The target is a DUF6894 domain-containing protein from Methylobacterium. Its binding site is largely helical, bordered by strand and loop residues, and mixes hydrophobic and charged side chains.

Target sequence: MTVPRDSRSRYRFHCTDGHVAIIDPKGLALADPTQVRFHAVEVALHAMERVGAGLDWSDWIVDVHDAQGRRVLLLAFREIMPLARAA

Starting binder, an antibody Fv: VH: EVQLVQSGAEVKKPGESLKISCKGSGYAFAYFAIGWVRQMPGKGLEWMGMILPALDLKYYSEKFKVQVTISADKSISTAYLQWSSLKASDTAMYYCARLDLVKPTGLDYWGQGTLVTVSS VL: DIVMTQTPLSLSVTPGQPASISCRSSQSLVDFLGISMLHWYLQKPGQSPQLLIYEGSKRFSGVPDRFSGSGSGTDFTLKISRVEAEDVGVYYCMQGLALPYTFGQGTKVEIK

Here is the predicted structure of the unmutated complex.
Amino acid sequence: MTVPRDSRSRYRFHCTDGHVAIIDPKGLALADPTQVRFHAVEVALHAMERVGAGLDWSDWIVDVHDAQGRRVLLLAFREIMPLARAA
Amino acid sequence: EVQLVQSGAEVKKPGESLKISCKGSGYAFAYFAIGWVRQMPGKGLEWMGMILPALDLKYYSEKFKVQVTISADKSISTAYLQWSSLKASDTAMYYCARLDLVKPTGLDYWGQGTLVTVSS
Amino acid sequence: DIVMTQTPLSLSVTPGQPASISCRSSQSLVDFLGISMLHWYLQKPGQSPQLLIYEGSKRFSGVPDRFSGSGSGTDFTLKISRVEAEDVGVYYCMQGLALPYTFGQGTKVEIK
Repeated sequence: MTVPRDSRSRYRFHCTDGHVAIIDPKGLALADPTQVRFHAVEVALHAMERVGAGLDWSDWIVDVHDAQGRRVLLLAFREIMPLARAA
Repeated sequence: EVQLVQSGAEVKKPGESLKISCKGSGYAFAYFAIGWVRQMPGKGLEWMGMILPALDLKYYSEKFKVQVTISADKSISTAYLQWSSLKASDTAMYYCARLDLVKPTGLDYWGQGTLVTVSS
Repeated sequence: DIVMTQTPLSLSVTPGQPASISCRSSQSLVDFLGISMLHWYLQKPGQSPQLLIYEGSKRFSGVPDRFSGSGSGTDFTLKISRVEAEDVGVYYCMQGLALPYTFGQGTKVEIK
């Protein structure tokens, strides 16, 4: 009857359009699943601002994998692009 | 001119509810996160959580997760921090601050603070 | 949680003299694009905190050039080249890499 409290897992936040990738070589240890989605949004916004002011990000995703290499979240850049333009 | 204006000081008794507000102006409110920071008397700054109103995406620090509710009303450019049952240990200054997730400058603009005093 | 440790916790400075504040993190603050997600704030007496330095070394709008930030990875320094009376207050570092975001304990700067 033991419930693990707040054990952190390491997640990798790779960005890709299926042809080119921005690889997250270290990942980030997170305990709360809401941290994963919030951080994925941060990653996408940072990539759009810093990597490619002239790139078309419409087909890009944030592809989040856990420590075992399983995909746990896909976030489409298209869903958050309005935030990038507003800023 | 980016401004964050918080609701006025509150004096409350333990067990009472409270909702304090933070109104943003001079920018596209829904597209920036609003974070909440606690400062207990004579102490440093503590991150409580934040909301990104455009996505209704919320984060709570584990310490505050069951203690407060963070929300926003985009139609009036206002974020809220809410307690259902205040404790004396909730006595503190509470700041809201804006976080630009696109150009991550940290918490760039801060409200003036709301002093909450909880005493019996 | 990433632990942020400031030294010293208190500093008395003769006007016109330099001051230096250290901030260390329990893990690297470099994000996937190579940017240090470390920010410095000043809270003057009776006021809200204000942003001074972001991303380790970039001055926020309106911040005088006597303030400079340096460092990378886990070790960061805020320097004030010539302390003025208006620089009195508590300085905080903050990491913005991983939720929950965390602050250092603060460094109180006073004029002697």

Binder positions carry H: for the heavy chain or L: for the light, numbered sequentially along each; target residues have no prefix. All structures and binding effects here are predicted by computation, and none is measured. Each candidate is made from, and compared with, the best design so far, called the incumbent.

## Candidate 1

What follows from L to I at position L:97 and Y to F at position L:101?

Prediction: The candidate ranks worse and is dropped. It cannot be placed reliably on the target, so its contacts are unknown. In the incumbent, L:L97 only grazes H39, while L:Y101 hydrogen-bonds to E42. Phenylalanine lacks the necessary hydroxyl, a plausible cause.

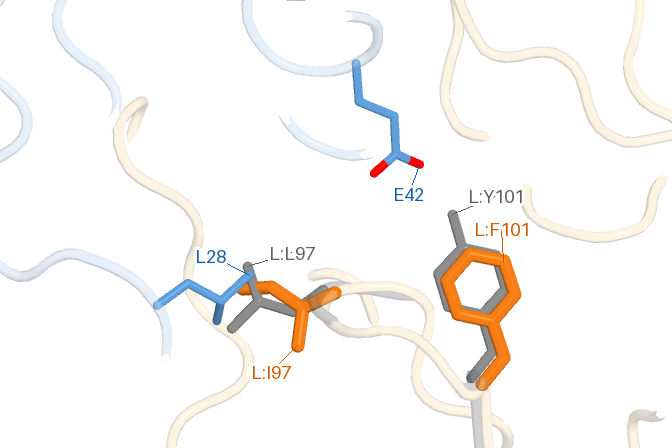
L:I97 and L:F101 near L28 and E42, with old side chains gray, new ones orange and target residues blue. The close-ups each come from a single predicted structure, whose polar contacts are dashed; the text counts only contacts that most of the models share.

## Candidate 2

How do F to Y at position H:32 and P to I at position H:104 fare?

Prediction: The modelled interface improves, making this the incumbent. H:Y32 has less contact with A87 than phenylalanine does. H:I104 lies against H46 and R50, as proline does, while the H:K103 backbone gains a hydrogen bond to R50 and L:F32 reaches D24. Removing proline may let the loop adjust, though neither mutation is tested alone.

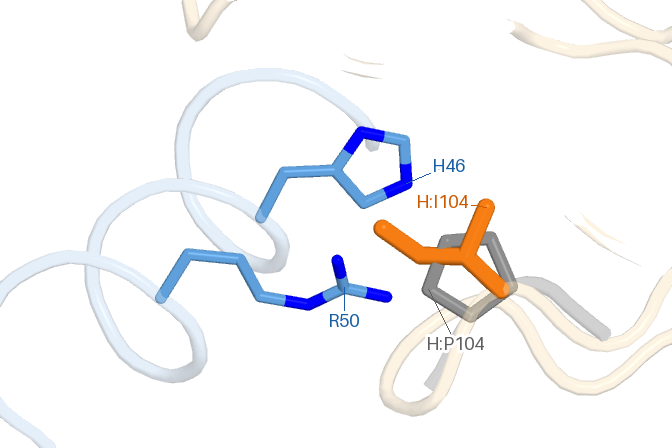
P to I at position H:104, with H46 and R50.

## Candidate 3

What about L to I at position H:101 with A to M at position L:98?

Prediction: The pair is predicted to impair binding, so the incumbent stays. H:I101 keeps L45 and the backbone hydrogen bond to H46 but loses leucine's contact with E42. L:M98 trades L28 for L30. The new contact may not repay those lost.

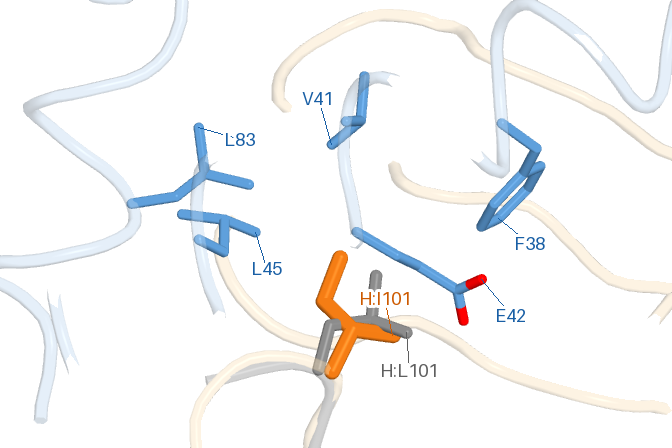
L to I at position H:101, with F38, E42 and L45.

## Candidate 4

What comes of L to W at position H:101 and A to V at position L:98?

Prediction: This ranks worse and is set aside. H:W101 meets F38, V41 and L45 but gives up E42 and the backbone bond to H46. L:V98 touches L28, as alanine does. The bulky indole may displace its neighbours, since H:V102 also loses E49 and H:L55 loses L83.

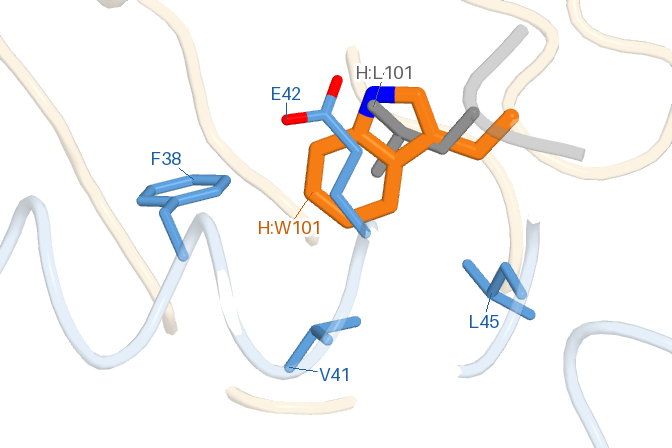
L to W at position H:101, with F38, V41, E42 and L45.

## Candidate 5

What do V to L at position H:102 and L to N at position L:33 do?

Prediction: They are predicted to weaken binding greatly and are discarded. No dependable bound structure emerges. In the incumbent, H:V102 rests against L45, E49 and A87, and L:L33 against H46 and R50. Leucine might crowd the first site, or polar asparagine might pack poorly at the second.

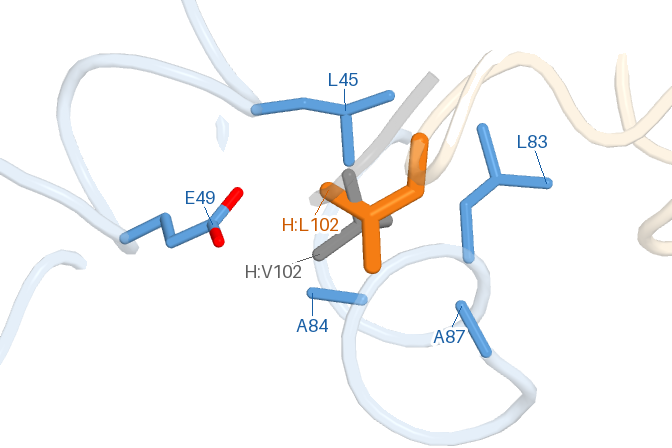
V to L at position H:102, with L45, E49 and A87.

## Candidate 6

How does Y to A at position H:31 combine with Y to T at position L:101?

Prediction: The modelled interface deteriorates sharply, and the incumbent stands. H:A31 only brushes L83 and A86, which tyrosine covers, and H:L52 loses L83 too. L:T101 forfeits the hydrogen bond to E42, probably because its hydroxyl sits on too short a side chain.

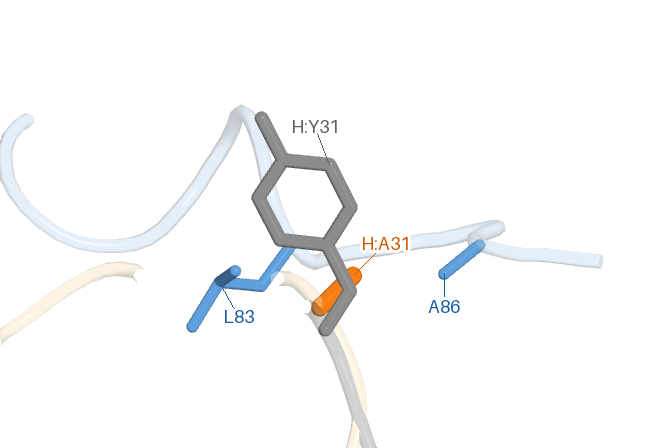
Y to A at position H:31, with L83 and A86.

## Candidate 7

What results from L to W at position H:57 and E to P at position L:55?

Prediction: The ranking is essentially unchanged, and neither is kept. H:W57 retains R37 and F38, while L:P55 loses the salt bridge to R50. Light-chain packing grows at H46, A47 and V51, perhaps offsetting that loss and reduced heavy-chain contact with F38 and V41.

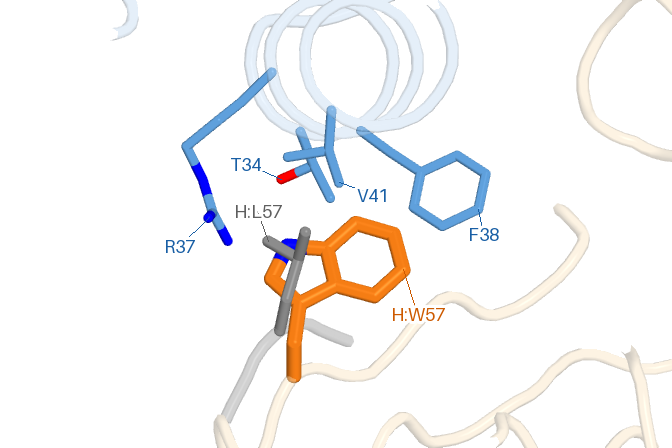
L to W at position H:57, with R37 and F38.

## Candidate 8

What about A to Y at position L:98 with P to Q at position L:100?

Prediction: Predicted binding holds level, so the incumbent remains. L:Y98 meets L28 just as alanine does, and L:Q100 sheds proline's faint contacts with R8 and Q35. Elsewhere, H:L57 gains V41 while L:L97 loses L28. The larger ring appears to add little.

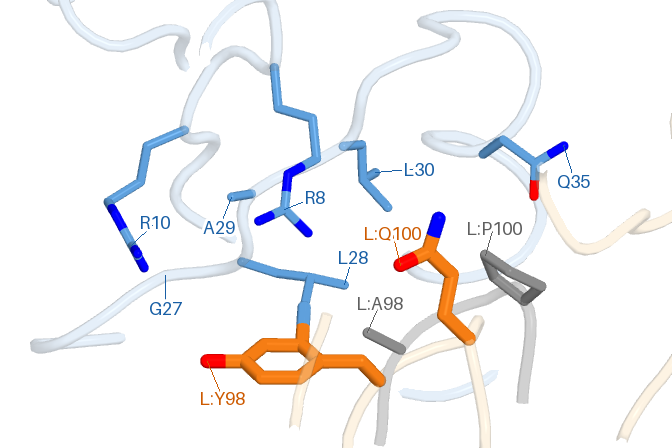
The mutations to L:Y98 and L:Q100, with R8, L28 and Q35.

## Candidate 9

How do K to S at position H:103 and L to D at position L:33 fare?

Prediction: The candidate ranks far worse and is dropped. Its placement is too uncertain to assign contacts. H:K103 bonds to R50 through its backbone, which serine could also do. Aspartate at L:33 could be costly to bury where leucine meets H46 and R50, despite the positive charge nearby.

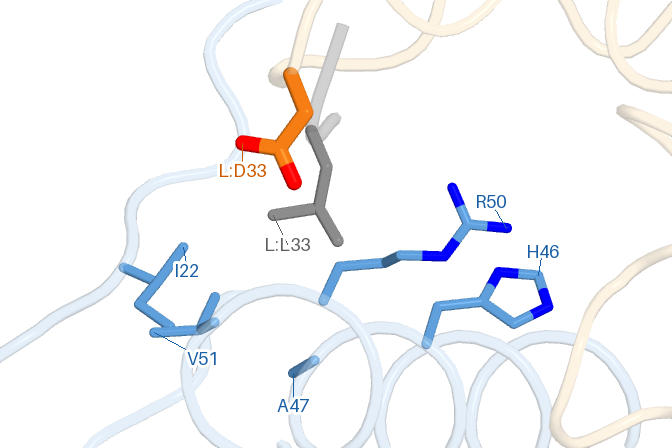
L to D at position L:33, overlaid on the incumbent's pose, with H46, A47 and R50.

## Candidate 10

What follows from Y to W at position H:31 and P to K at position L:100?

Prediction: The pair is predicted to impair binding severely and is not kept. H:W31 adds P82 to L83 and A86, but L:K100 puts a positive charge beside R8, which proline only grazes. L:L99 loses its backbone bond to Q35, and L:L97 loses L28. Repulsion and a disturbed loop may outweigh the added packing.

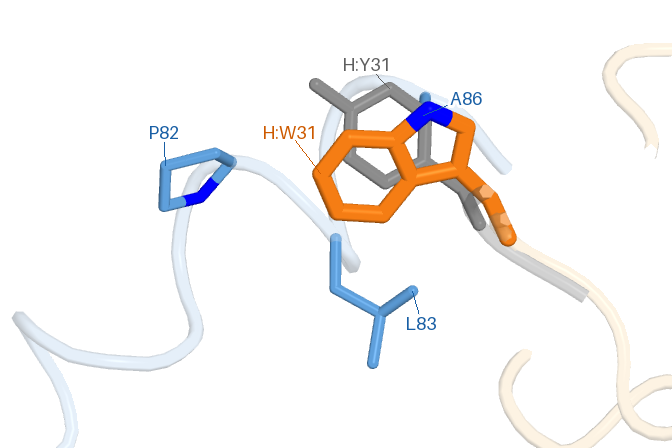
Y to W at position H:31, with P82, L83 and A86.

## Candidate 11

What do T to P at position H:105 and A to L at position L:98 do?

Prediction: The candidate ranks about the same, leaving the incumbent in place. H:P105 newly skims H46 and R50. L:L98 exchanges packing against L28 for glancing contacts, including L30 and Q35. H:K103 loses its bond to R50 but reaches A87, and H:Y31 gains P82, so gains and losses may cancel.

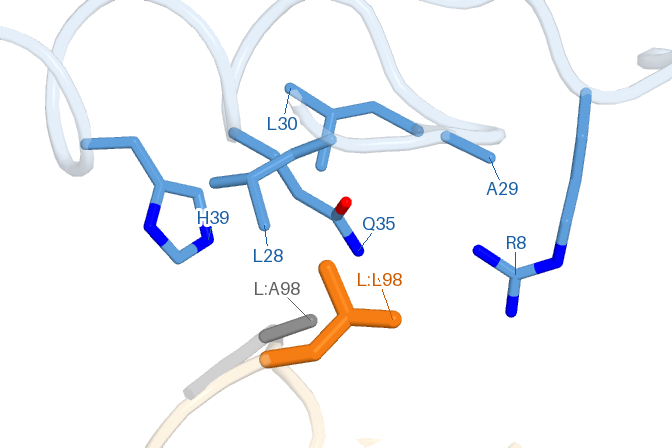
A to L at position L:98, with L28, L30 and Q35.

## Candidate 12

What comes of S to N at position L:36 and M to T at position L:37?

Prediction: Together they are predicted to strengthen binding, and this becomes the incumbent. Neither new residue holds a target contact, and of the old pair only L:M37 brushes H46. The effect seems indirect, perhaps a repositioned loop: L:F32 gains F13 and I23, and L:L33 swaps R50 for A47, although H:K103 loses its backbone bond to R50.

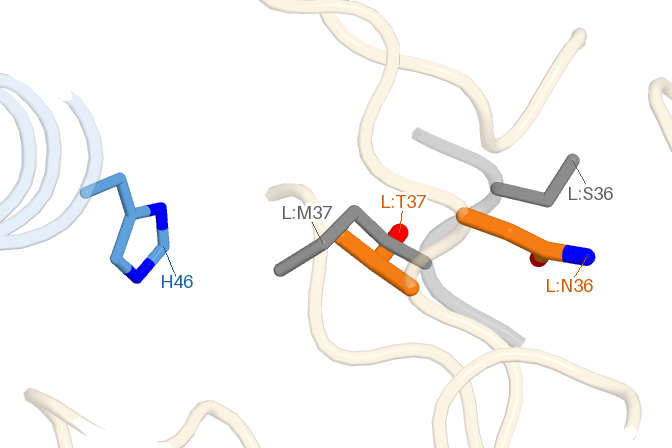
The mutations to L:N36 and L:T37, with H46.

## Candidate 13

How do L to I at position H:101 and A to M at position L:98 fare on this incumbent?

Prediction: The pair ranks better and is carried forward. H:I101 adds F38 while keeping E42, L45 and the bond to H46. L:M98 spans both L28 and L30, and H:V102 gains A84. In candidate 3 the same mutations sacrifice contacts, which suggests that their fit depends on the intervening changes at L:36 and L:37.

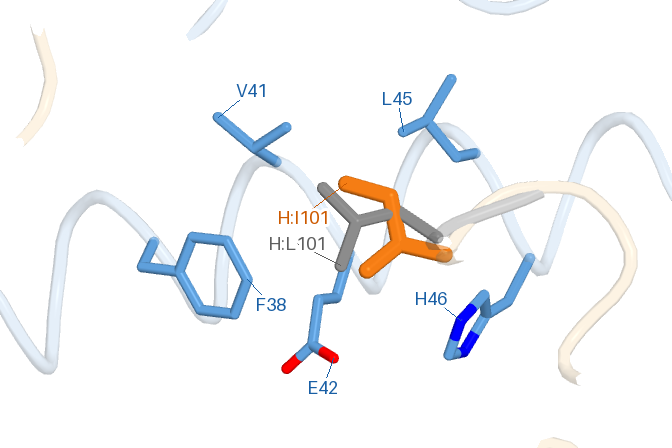
L to I at position H:101, with F38, E42, L45 and H46.

## Candidate 14

What about L to T at position H:57 with G to R at position L:96?

Prediction: This ranks far worse and is discarded. No trustworthy complex is obtained. Threonine offers less hydrophobic surface where H:L57 meets R37 and F38. Arginine may not fit where L:G96 just reaches E42, however attractive the opposite charges look.

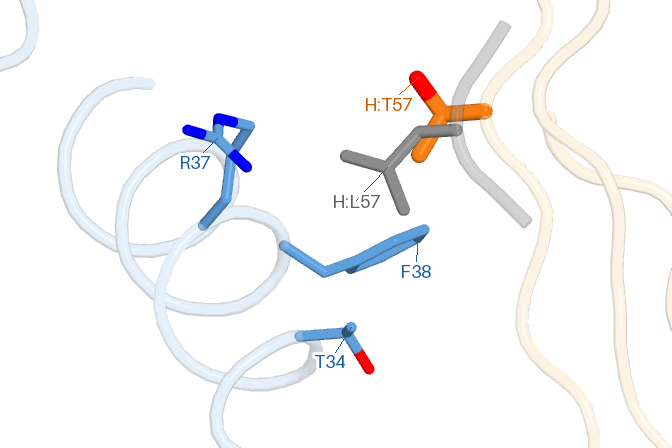
L to T at position H:57, with T34, R37 and F38.

## Candidate 15

What results from I to P at position H:104 and M to A at position L:98?

Prediction: The modelled interface deteriorates, so the incumbent stays. Both mutations restore starting residues. H:P104 keeps H46 but loses R50, and L:A98 keeps L28 but loses L30. A hydrogen bond gained between H:Y59 and Q35 apparently fails to make up for the lost packing.

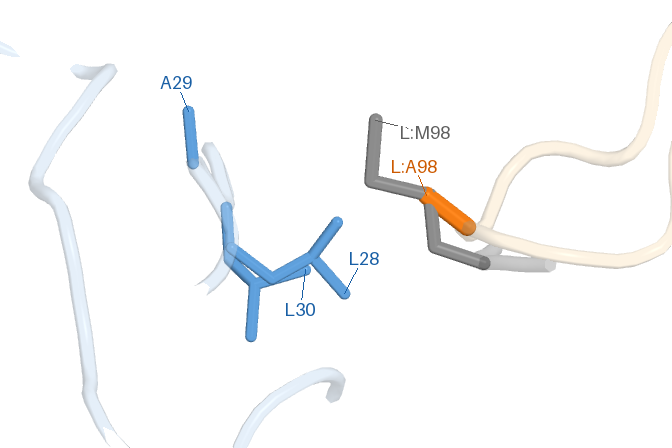
M to A at position L:98, with L28, A29 and L30.

## Candidate 16

How does M to Q at position L:98 combine with Y to F at position L:101?

Prediction: The combination is predicted to weaken binding greatly and is dropped. Its bound arrangement is unresolved. Glutamine is more polar than the methionine lying against L28 and L30, and phenylalanine cannot make tyrosine's hydrogen bond to E42. Either could contribute.

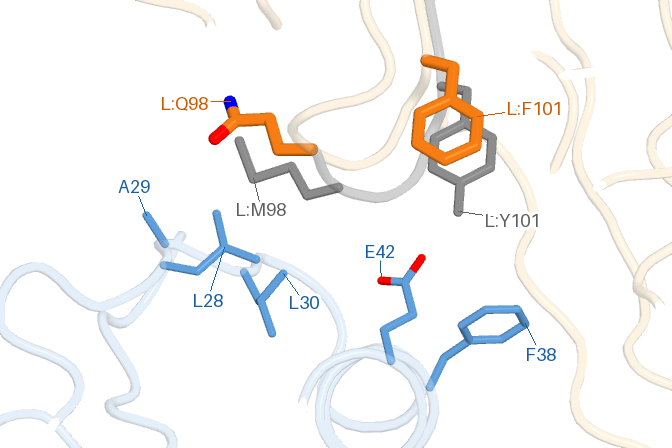
The mutations to L:Q98 and L:F101, with L28, L30 and E42.

## Candidate 17

What follows from E to R at position L:55 and G to L at position L:96?

Prediction: The modelled interface deteriorates badly, and neither is kept. L:R55 loses the salt bridge to R50, L:L96 loses glycine's slight contact with E42, and L:F32 leaves F13. Candidate 7 tolerates losing that bridge, so charge reversal near R50 or crowding at L:96 is a likelier cause.

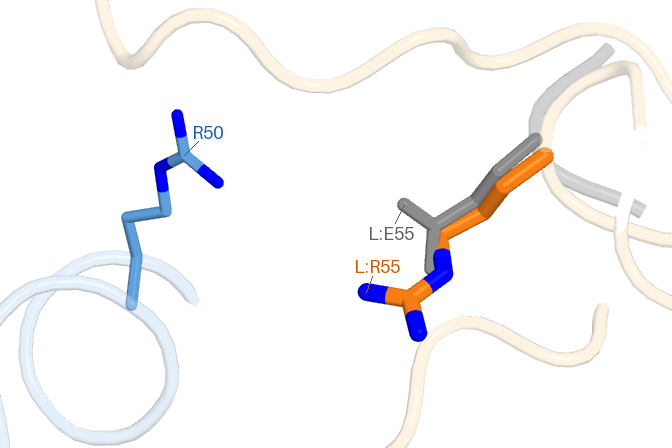
E to R at position L:55, with R50.

## Candidate 18

What do K to H at position H:58 and Q to W at position L:27 do?

Prediction: The candidate ranks far worse, and the incumbent stands. H:H58 grazes T34 as lysine does, L:W27 newly brushes R10, G27 and L28, and H:Y59 gains a hydrogen bond to Q35. These contacts do not explain the result.

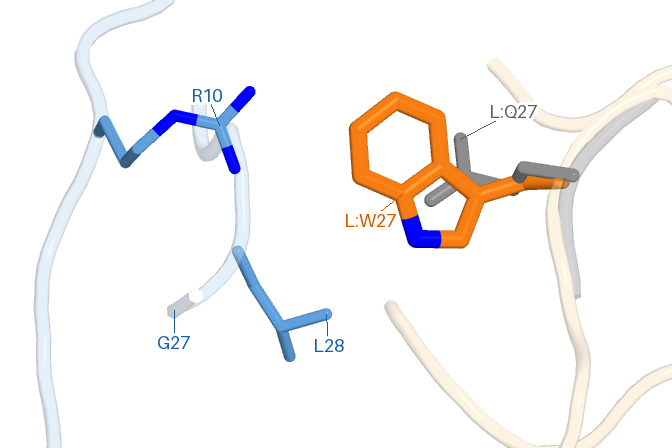
Q to W at position L:27, with R10, G27 and L28.

## What the target favors

Candidate 13 is the overall best, ranking far better than the start, with a confidently predicted interface. Its new residues are H:Y32, H:I101, H:I104, L:N36, L:T37 and L:M98.

Final sequence: VH: EVQLVQSGAEVKKPGESLKISCKGSGYAFAYYAIGWVRQMPGKGLEWMGMILPALDLKYYSEKFKVQVTISADKSISTAYLQWSSLKASDTAMYYCARLDIVKITGLDYWGQGTLVTVSS VL: DIVMTQTPLSLSVTPGQPASISCRSSQSLVDFLGINTLHWYLQKPGQSPQLLIYEGSKRFSGVPDRFSGSGSGTDFTLKISRVEAEDVGVYYCMQGLMLPYTFGQGTKVEIK

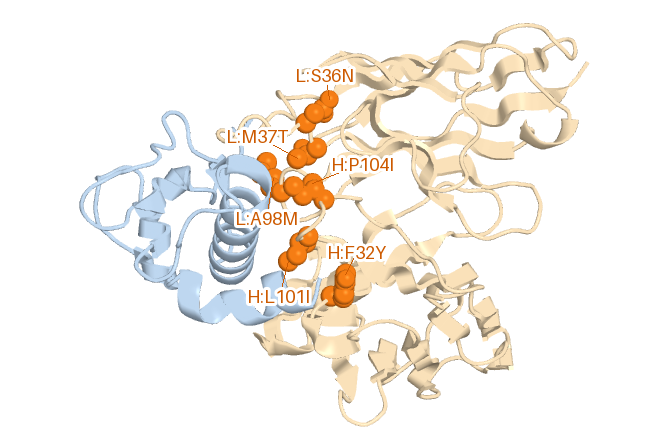
The final complex, with the target pale blue, the binder pale orange and side chains changed from the start as orange spheres.

The predictions favor broad hydrophobic coverage of the helix running through F38 and R50. H:L57 covers R37 and F38, H:I101 and H:V102 meet L45, and H:I104 and L:L33 meet H46. Around this core, they favor aromatic L:F32 against F13, I22 and I23, flexible L:M98 across L28 and L30, and tyrosine at H:31 against L83 and A86. The H:I101 and L:M98 pair helps only with L:N36 and L:T37 present.

Among polar contacts, the best supported is the hydrogen bond from L:Y101 to E42, since every candidate replacing that tyrosine ranks worse. The best design also has the H:I101 backbone bond to H46, and salt bridges that include H:K103 to E49 and the apparently more dispensable L:E55 to R50.

Because mutations come in pairs, individual blame remains an inference. With that caution, the predictions favor avoiding polar replacements at L:33, bulk at L:96, tryptophan at H:101, and new positive charges facing R8 or R50.